# Side-chain substitutions in a minibinder against a DUF2059 protein

The target is a DUF2059 domain-containing protein from Candidatus Tenderia electrophaga.

Target sequence: MKTKPLSLAVLLAAALAAQPAAQAADTTLAMEQMARIVLNLEEKPSEDARLTLDDIAEDSASTYNERILASSIKNLDKKIRPDDKATVLKVWTSPAASETEREMAKILLRFNEKPTAEARGALSQWVER

Starting binder: SKYEAAIREILEILREGIDSLTAEEFLAKMKAVKERYGIPDDEITIDEIMEYEKELEEEEEAA

Folding the sequences together gives this model.
């Protein structure tokens, strides 16, 4: 049995996700912007939302997982695209992902036309910081 | 095949449990399915599971 590979992955995740602002507050600006978009989403993102998601995906400050989530939100059409399910599921199950990244991934995996009441509660916490 | 049966069970676990499972619980259940079918842990990746689900959805739409 290998010693604690999860501990090593947690250390790597902390280093990769160790943006100064993210360590101080659990929610990044990218995650806040994505939460605002999903809260207002009906079937698919508006053109303005798509531009914001493109900016997140292109920003060097965005984490790898944030880029995946932004792309998946951009591609929503009532439900998550089948081509996006694998990568979003990987975010949900990744020890490297932040709490908000994992929660958003789960919200997208179960997404059906608009966020559920539970999803709205979680998303609202991120935008009210 | 045993691989398809295992994948179907994993998909059922995901669909039934997505609202209540933690990621760690899901990963543990997926490993348990593989052990029951005698499938190595490094086989049946998340990519393969989701590709199988995509093929099922496409077959249902074509029907």
């Amino acid at each position: 049995m290998k010693t604690k590979p999860l501990s090593l992955a947690v250390l790597l995740a902390a280093a990769l996700a160790a943006q100064p602002a993210a360590q101080a507050a659990d929610t990044t600006l990218a995650m806040e912007q994505m939460a605002r978009i999903v809260l207002n989403l009906e079937e698919k993102p508006s053109e303005d939302a798509r531009l914001t998601l493109d900016d997140i995906a292109e920003d060097s400050a965005s984490t790898y997982n944030e880029r995946i989530l932004a792309s998946s939100i951009k591609n929503l059409d009532k439900k998550i695209r089948p081509d996006d399910k694998a990568t979003v599921l990987k975010v949900w199950t990744s020890p490297a992902a932040s709490e908000t990244e994992r929660e958003m991934a789960k919200i997208l995996l179960r997404f059906n036309e608009k966020p559920t009441a539970e999803a709205r509660g979680a998303l609202s916490q991120w935008v009210e910081r | 095949s045993k691989y398809e049966a295992a994948i179907r069970e994993i998909l059922e676990i995901l669909r039934e449990g997505i609202d209540s499972l933690t990621a760690e619980e899901f990963l543990a259940k997926m490993k348990a399915v593989k052990e029951r079918y005698g499938i190595p842990d490094d086989e049946i990746t998340i990519d393969e599971i989701m590709e199988y689900e995509k093929e099922l959805e496409e077959e249902e739409e074509a029907a």

The site is a helical surface where the target's hydrophobic Leu89 and Trp92 lie among charged residues: Asp83, Lys85, Lys90, Lys106 and Arg110. The 63-residue binder meets it with three helices and a loop. Throughout, residues numbered 82 and above are the target's, and lower numbers are the binder's.

All structures and changes in binding are computed, and none has been confirmed by measurement. Each variant is built on and compared with the reference, the best design so far.

## M50D + E53W

Variant M50D + E53W is predicted to lower affinity. In helix 3, Met50 rests against the target's Lys85, Ala86 and Leu89, whereas the short, charged Asp reaches only Ala86. Trp53 touches Lys85 but cannot replace the glutamate's salt bridge, and Lys54 loses its bridge to Asp83. The starting design remains the reference.

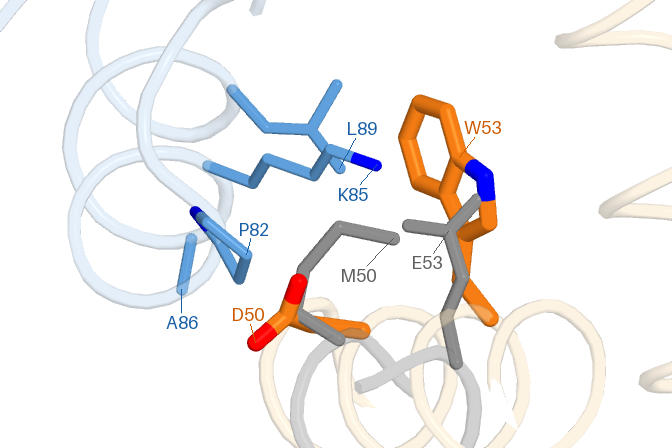
M50D + E53W near target Pro82, Lys85, Ala86 and Leu89, with old side chains gray, new ones orange and target residues blue. These views use one predicted model apiece and draw its polar contacts as dashes; only those that persist from model to model count as bonds in the text.

## E16K + A23G

When E16K + A23G is applied, binding is expected to strengthen. Position 16 makes no steady target contact either way, and Gly23 only grazes Trp92 and Thr93, which alanine contacted. Leu21 now meets Trp92, and Ile18 trades side-chain contact with Lys106 for Leu109. Removing the methyl group may let the binder settle differently, though neither substitution is isolated. This variant becomes the reference.

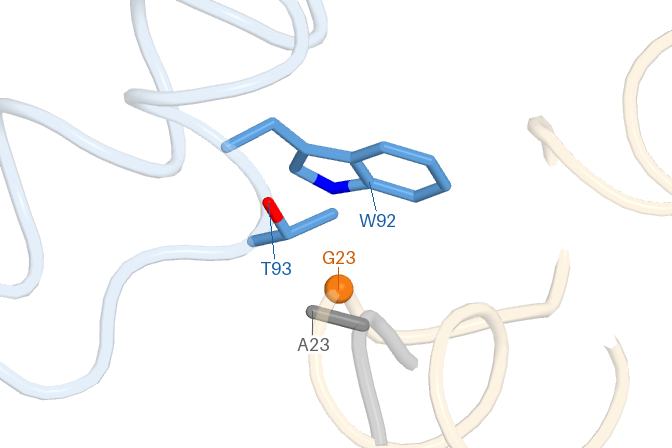
A23G beside target Trp92 and Thr93.

## S20E + K54R

Following S20E + K54R, the target should be bound about as well as by the reference. Position 20 stays marginal to Lys106. Arg54 preserves the salt bridge with Asp83 and hydrogen-bonds to the Pro82 backbone, suggesting that either positive side chain serves. The reference is unchanged.

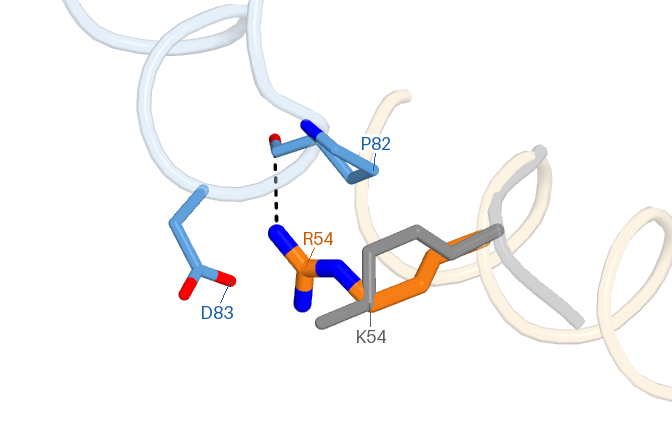
K54R beside target Pro82 and Asp83.

## L14F + E53D

With L14F + E53D in place, predicted affinity rises. In helix 1, Phe14 keeps leucine's contacts with Leu89 and Trp92 and also reaches Leu109, while the shorter Asp53 still pairs with Lys85. Fuller coverage of the hydrophobic patch is a plausible cause, although the substitutions come together. Both are carried forward.

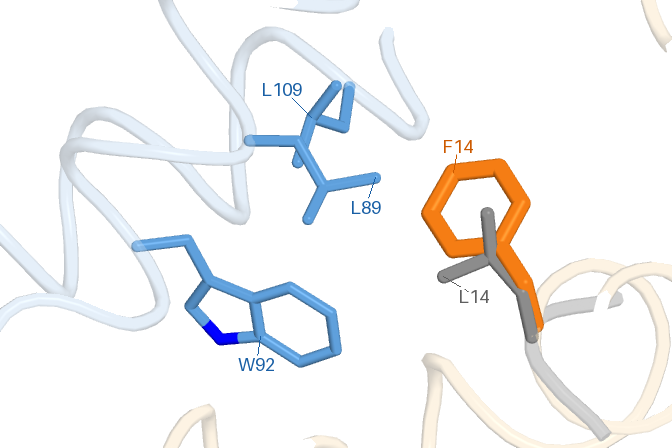
L14F among target Leu89, Trp92 and Leu109.

## I18G + M50A

The modeled complex suggests that I18G + M50A loosens binding. Gly18 gives up isoleucine's contacts with Trp92, Lys106 and Leu109, and Ala50 retains only Ala86. Asp19 also loses its salt bridge to Arg110, and Leu21 its backbone hydrogen bond to Lys106. Shrinking both hydrophobic side chains probably leaves the interface underfilled. Neither substitution is kept.

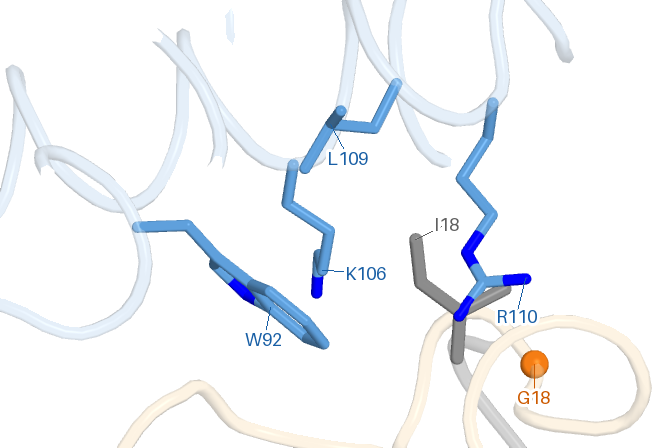
I18G near target Trp92, Lys106, Leu109 and Arg110.

## D19S + L21F

With D19S + L21F, the modeled binder appears to hold the target about as tightly. Ser19 loses the Arg110 salt bridge and the backbone hydrogen bond to Lys106. In the loop, Phe21 reproduces leucine's contacts with Trp92 and Lys106. Either the bridge matters little or the ring compensates. The reference stands.

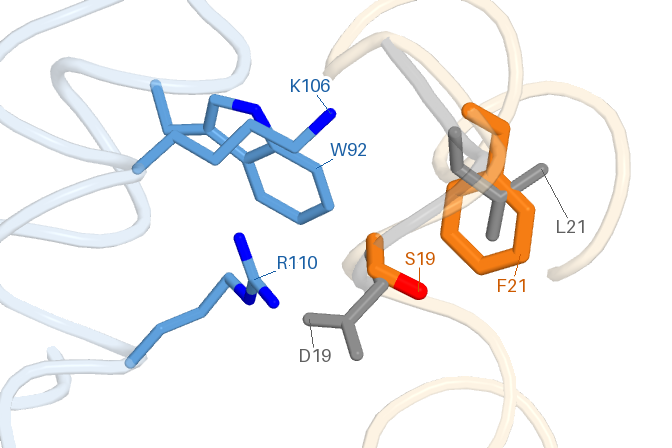
L21F + D19S near target Trp92, Lys106 and Arg110.

## L21Y + M50Y

Variant L21Y + M50Y is predicted to lower affinity sharply. Leu21 lay against Trp92 and Met50 against Lys85, Ala86 and Leu89, but the new complex is too uncertain for contacts to be read. The bulky, polar-tipped tyrosines may fit poorly, and both are discarded.

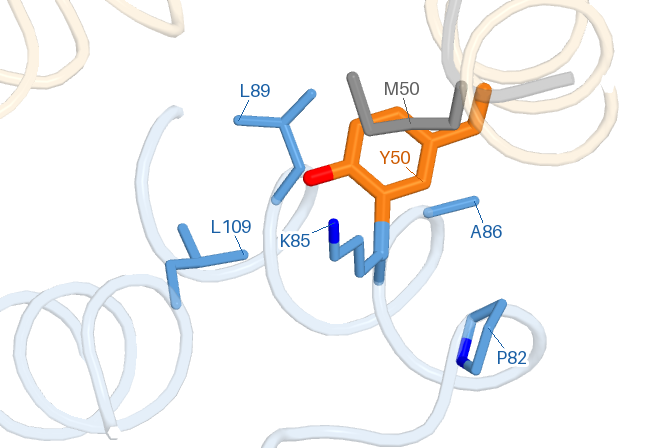
M50Y near target Pro82, Lys85, Ala86, Leu89 and Leu109.

## D19P + L21Y

When D19P + L21Y is applied, binding is expected to weaken greatly. Pro19 keeps its backbone hydrogen bond to Lys106 but cannot form a salt bridge with Arg110. Tyr21 still meets Trp92 but loses its own backbone bond to Lys106. Since the Ser19, Phe21 combination was tolerated, proline's rigidity or tyrosine's hydroxyl is a likelier cause than the missing charge. The reference stays.

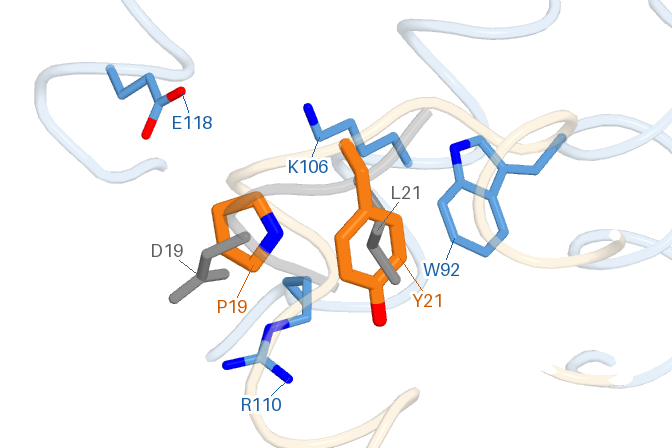
D19P + L21Y near target Trp92, Lys106, Arg110 and Glu118.

## D47Q + K54F

Following D47Q + K54F, the target should be bound far more weakly than by the reference. Gln47 loses the salt bridge to Lys90 and only brushes Ala86. Phe54 still touches Pro82 but offers Asp83 no opposite charge. Helix 3 probably depends on such pairing, and the variant is dropped.

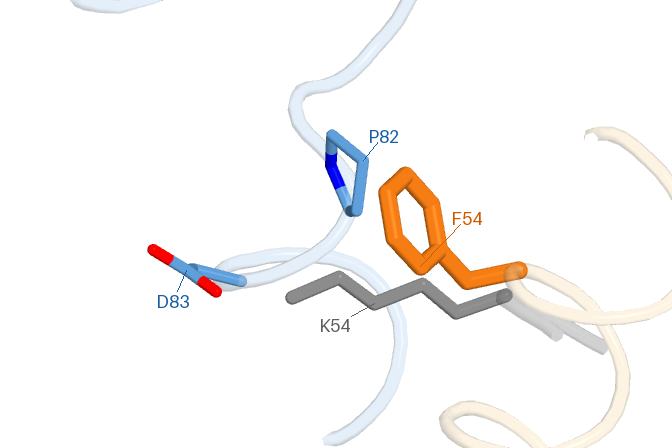
K54F beside target Pro82 and Asp83.

## G17L + D19A

With G17L + D19A in place, predicted affinity rises. Neither Gly17 nor Leu17 contacts the target steadily, and Ala19 gives up Arg110 while keeping the backbone hydrogen bond to Lys106. The contacts do not explain the gain. Both new residues favor helices more than the old ones, which may steady helix 1. This variant becomes the reference.

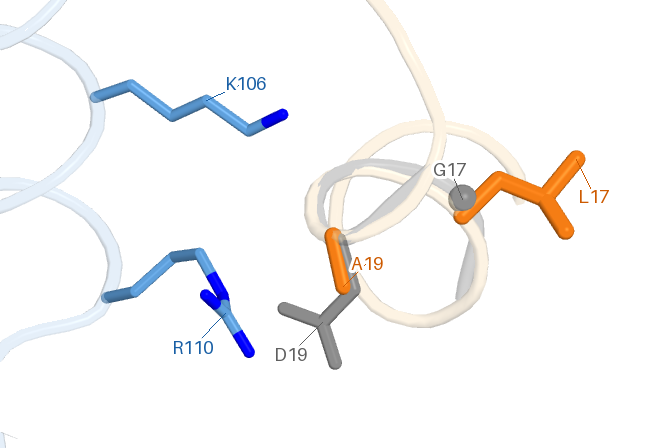
D19A + G17L near target Lys106 and Arg110.

## F26L + L27I

The modeled complex suggests that F26L + L27I loosens binding. In helix 2, Phe26 spans Leu89 and Trp92, while the smaller leucine reaches only Trp92. Ile27 touches Thr93 as leucine did. Thinner hydrophobic coverage may be responsible, though isoleucine's branching could also matter. Neither is retained.

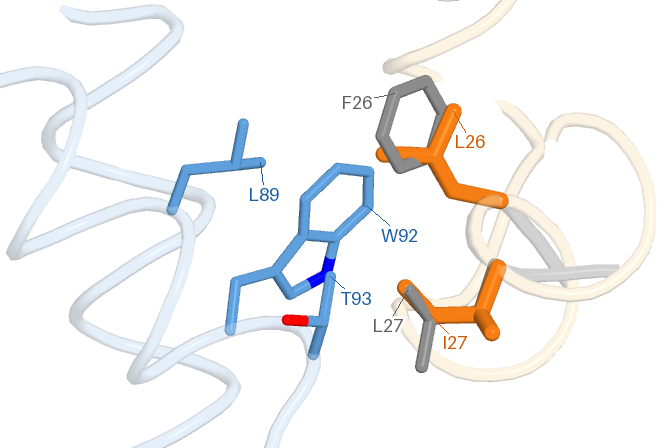
F26L + L27I against target Leu89, Trp92 and Thr93.

## I18L + S20N

With I18L + S20N, the modeled binder appears to hold the target less tightly. Leu18 still meets Trp92, Leu109 and Arg110, but loses both side-chain contact and a backbone hydrogen bond with Lys106. Asn20 remains peripheral. Shape thus seems to matter at position 18, even at equal size. The reference is kept.

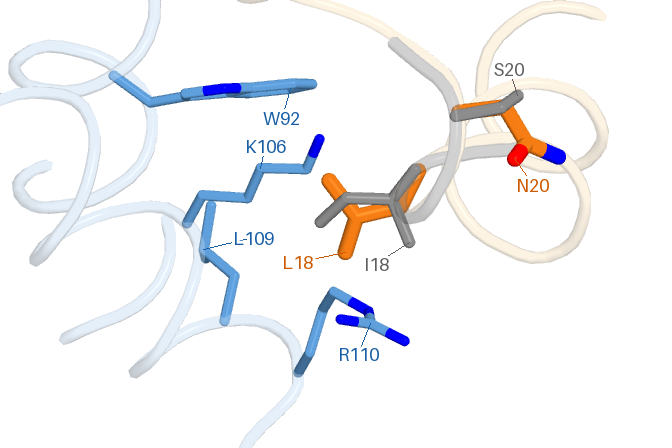
I18L + S20N near target Trp92, Lys106, Leu109 and Arg110.

## L27F + K54I

Variant L27F + K54I is predicted to lower affinity greatly. Phe27 largely loses leucine's contact with Thr93. Ile54 keeps Pro82 but, like phenylalanine earlier, forfeits the Asp83 salt bridge. Together with the tolerated arginine, this points to a need for positive charge at position 54. The variant is set aside.

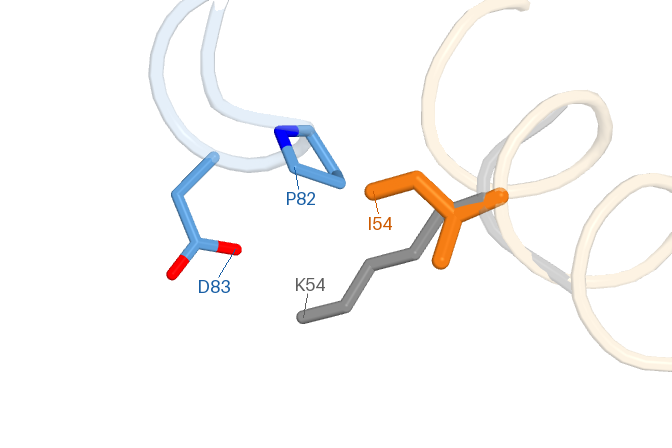
K54I beside target Pro82 and Asp83.

## F14V + I18W

When F14V + I18W is applied, binding is expected to weaken markedly. Val14 loses Leu89, Trp92 and Leu109 and only skims Arg110. Trp18 keeps all of isoleucine's partners, so the vacated space at position 14 is the more evident explanation, although tryptophan's bulk may contribute. Both are discarded.

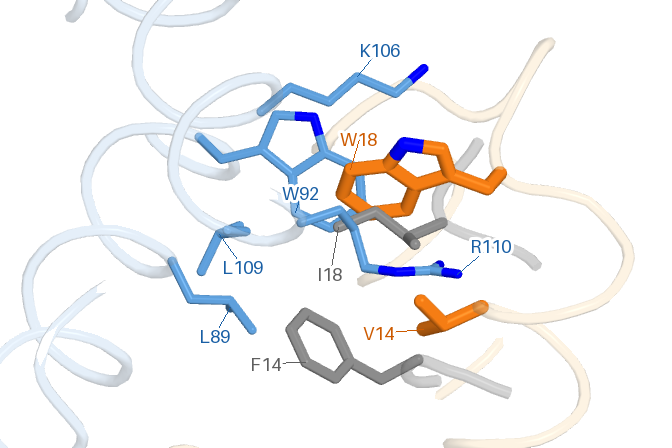
I18W + F14V among target Leu89, Trp92, Lys106, Leu109 and Arg110.

## I18P + I46Y

Following I18P + I46Y, the target should be bound much more weakly than by the reference. Pro18 keeps only a faint contact with Arg110, and Leu17 now meets Trp92 and Leu109. Tyr46 retains Ala86, Leu89 and Lys90 and adds a hydrogen bond to Thr93, but Phe14 loses Trp92 and Asp47 its Lys90 salt bridge. The new contacts apparently cannot offset the disruption, and the reference stands.

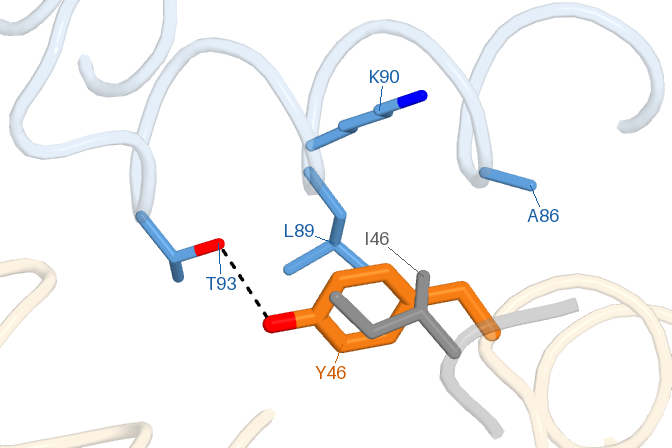
I46Y near target Ala86, Leu89, Lys90 and Thr93.

## I18G + A19E

With I18G + A19E in place, predicted affinity falls steeply. Gly18 again loses isoleucine's hydrophobic contacts, even as Leu17 picks up Trp92 and Arg110. Glu19 keeps the backbone bond to Lys106 but approaches the target's Glu118, where repulsion may add to the loss. Neither is carried forward.

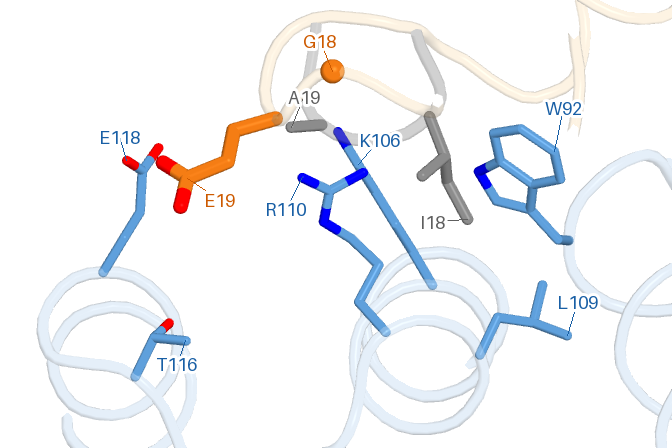
I18G + A19E near target Trp92, Lys106, Leu109, Arg110, Thr116 and Glu118.

## I18A + I46V

The modeled complex suggests that I18A + I46V loosens binding greatly. Ala18 retains only the backbone hydrogen bond to Lys106, while Val46 keeps isoleucine's partners, Ala86, Leu89 and Lys90. The missing side-chain contacts at position 18 are the likelier cause. The reference is unchanged.

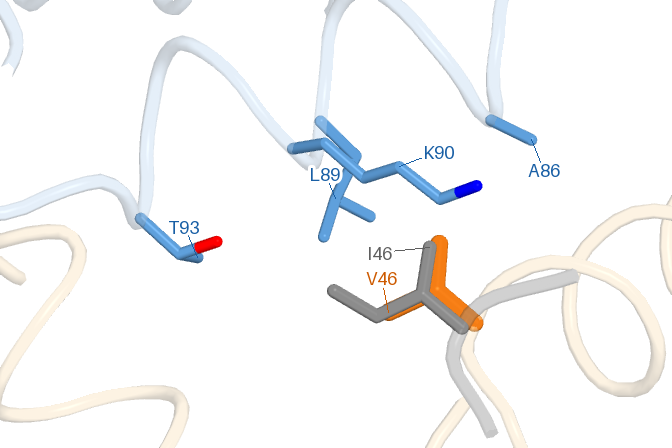
I46V near target Ala86, Leu89, Lys90 and Thr93.

## The resulting design

The best design carries L14F + E16K + G17L + D19A + A23G + E53D. It is predicted to bind far better than the start, with a confidently modeled interface.

Final binder: SKYEAAIREILEIFRKLIASLTGEEFLAKMKAVKERYGIPDDEITIDEIMEYDKELEEEEEAA

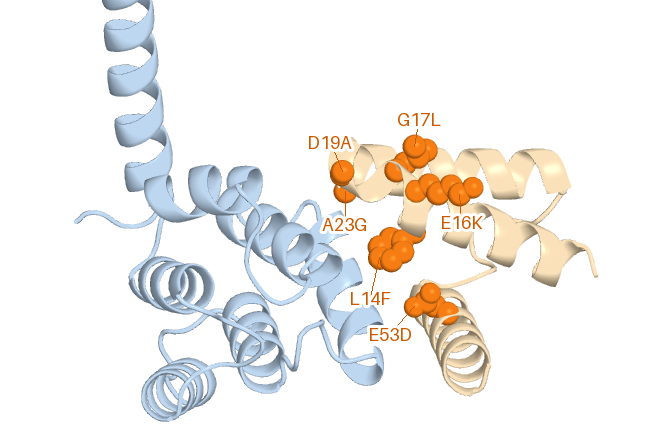
The final complex, with the target pale blue, the binder pale orange and side chains that differ from the start as orange spheres.

## What this target wants from a binder

The predictions favor thorough hydrophobic coverage of the target's Leu89, Trp92 and Leu109, supplied by Phe14, Ile18 and Phe26, with leucine or phenylalanine at position 21. Leu27 covers Thr93, while Ile46 and Met50 lie over Ala86 and Leu89. Backbone hydrogen bonds from positions 18, 19 and 21 engage Lys106.

Along helix 3, they favor complementary charges: Asp47 for Lys90, acidic residues at 53 and 57 for Lys85, and lysine or arginine at 54 for Asp83. Small residues suit positions 19 and 23, and a salt bridge to Arg110 appears dispensable.

Because substitutions come in pairs, individual effects remain inferences. Still, the predictions argue against replacing Ile18 or Met50, shrinking Phe14 or Phe26, placing tyrosine at 21, introducing proline at 18 or 19, and removing the charges on helix 3.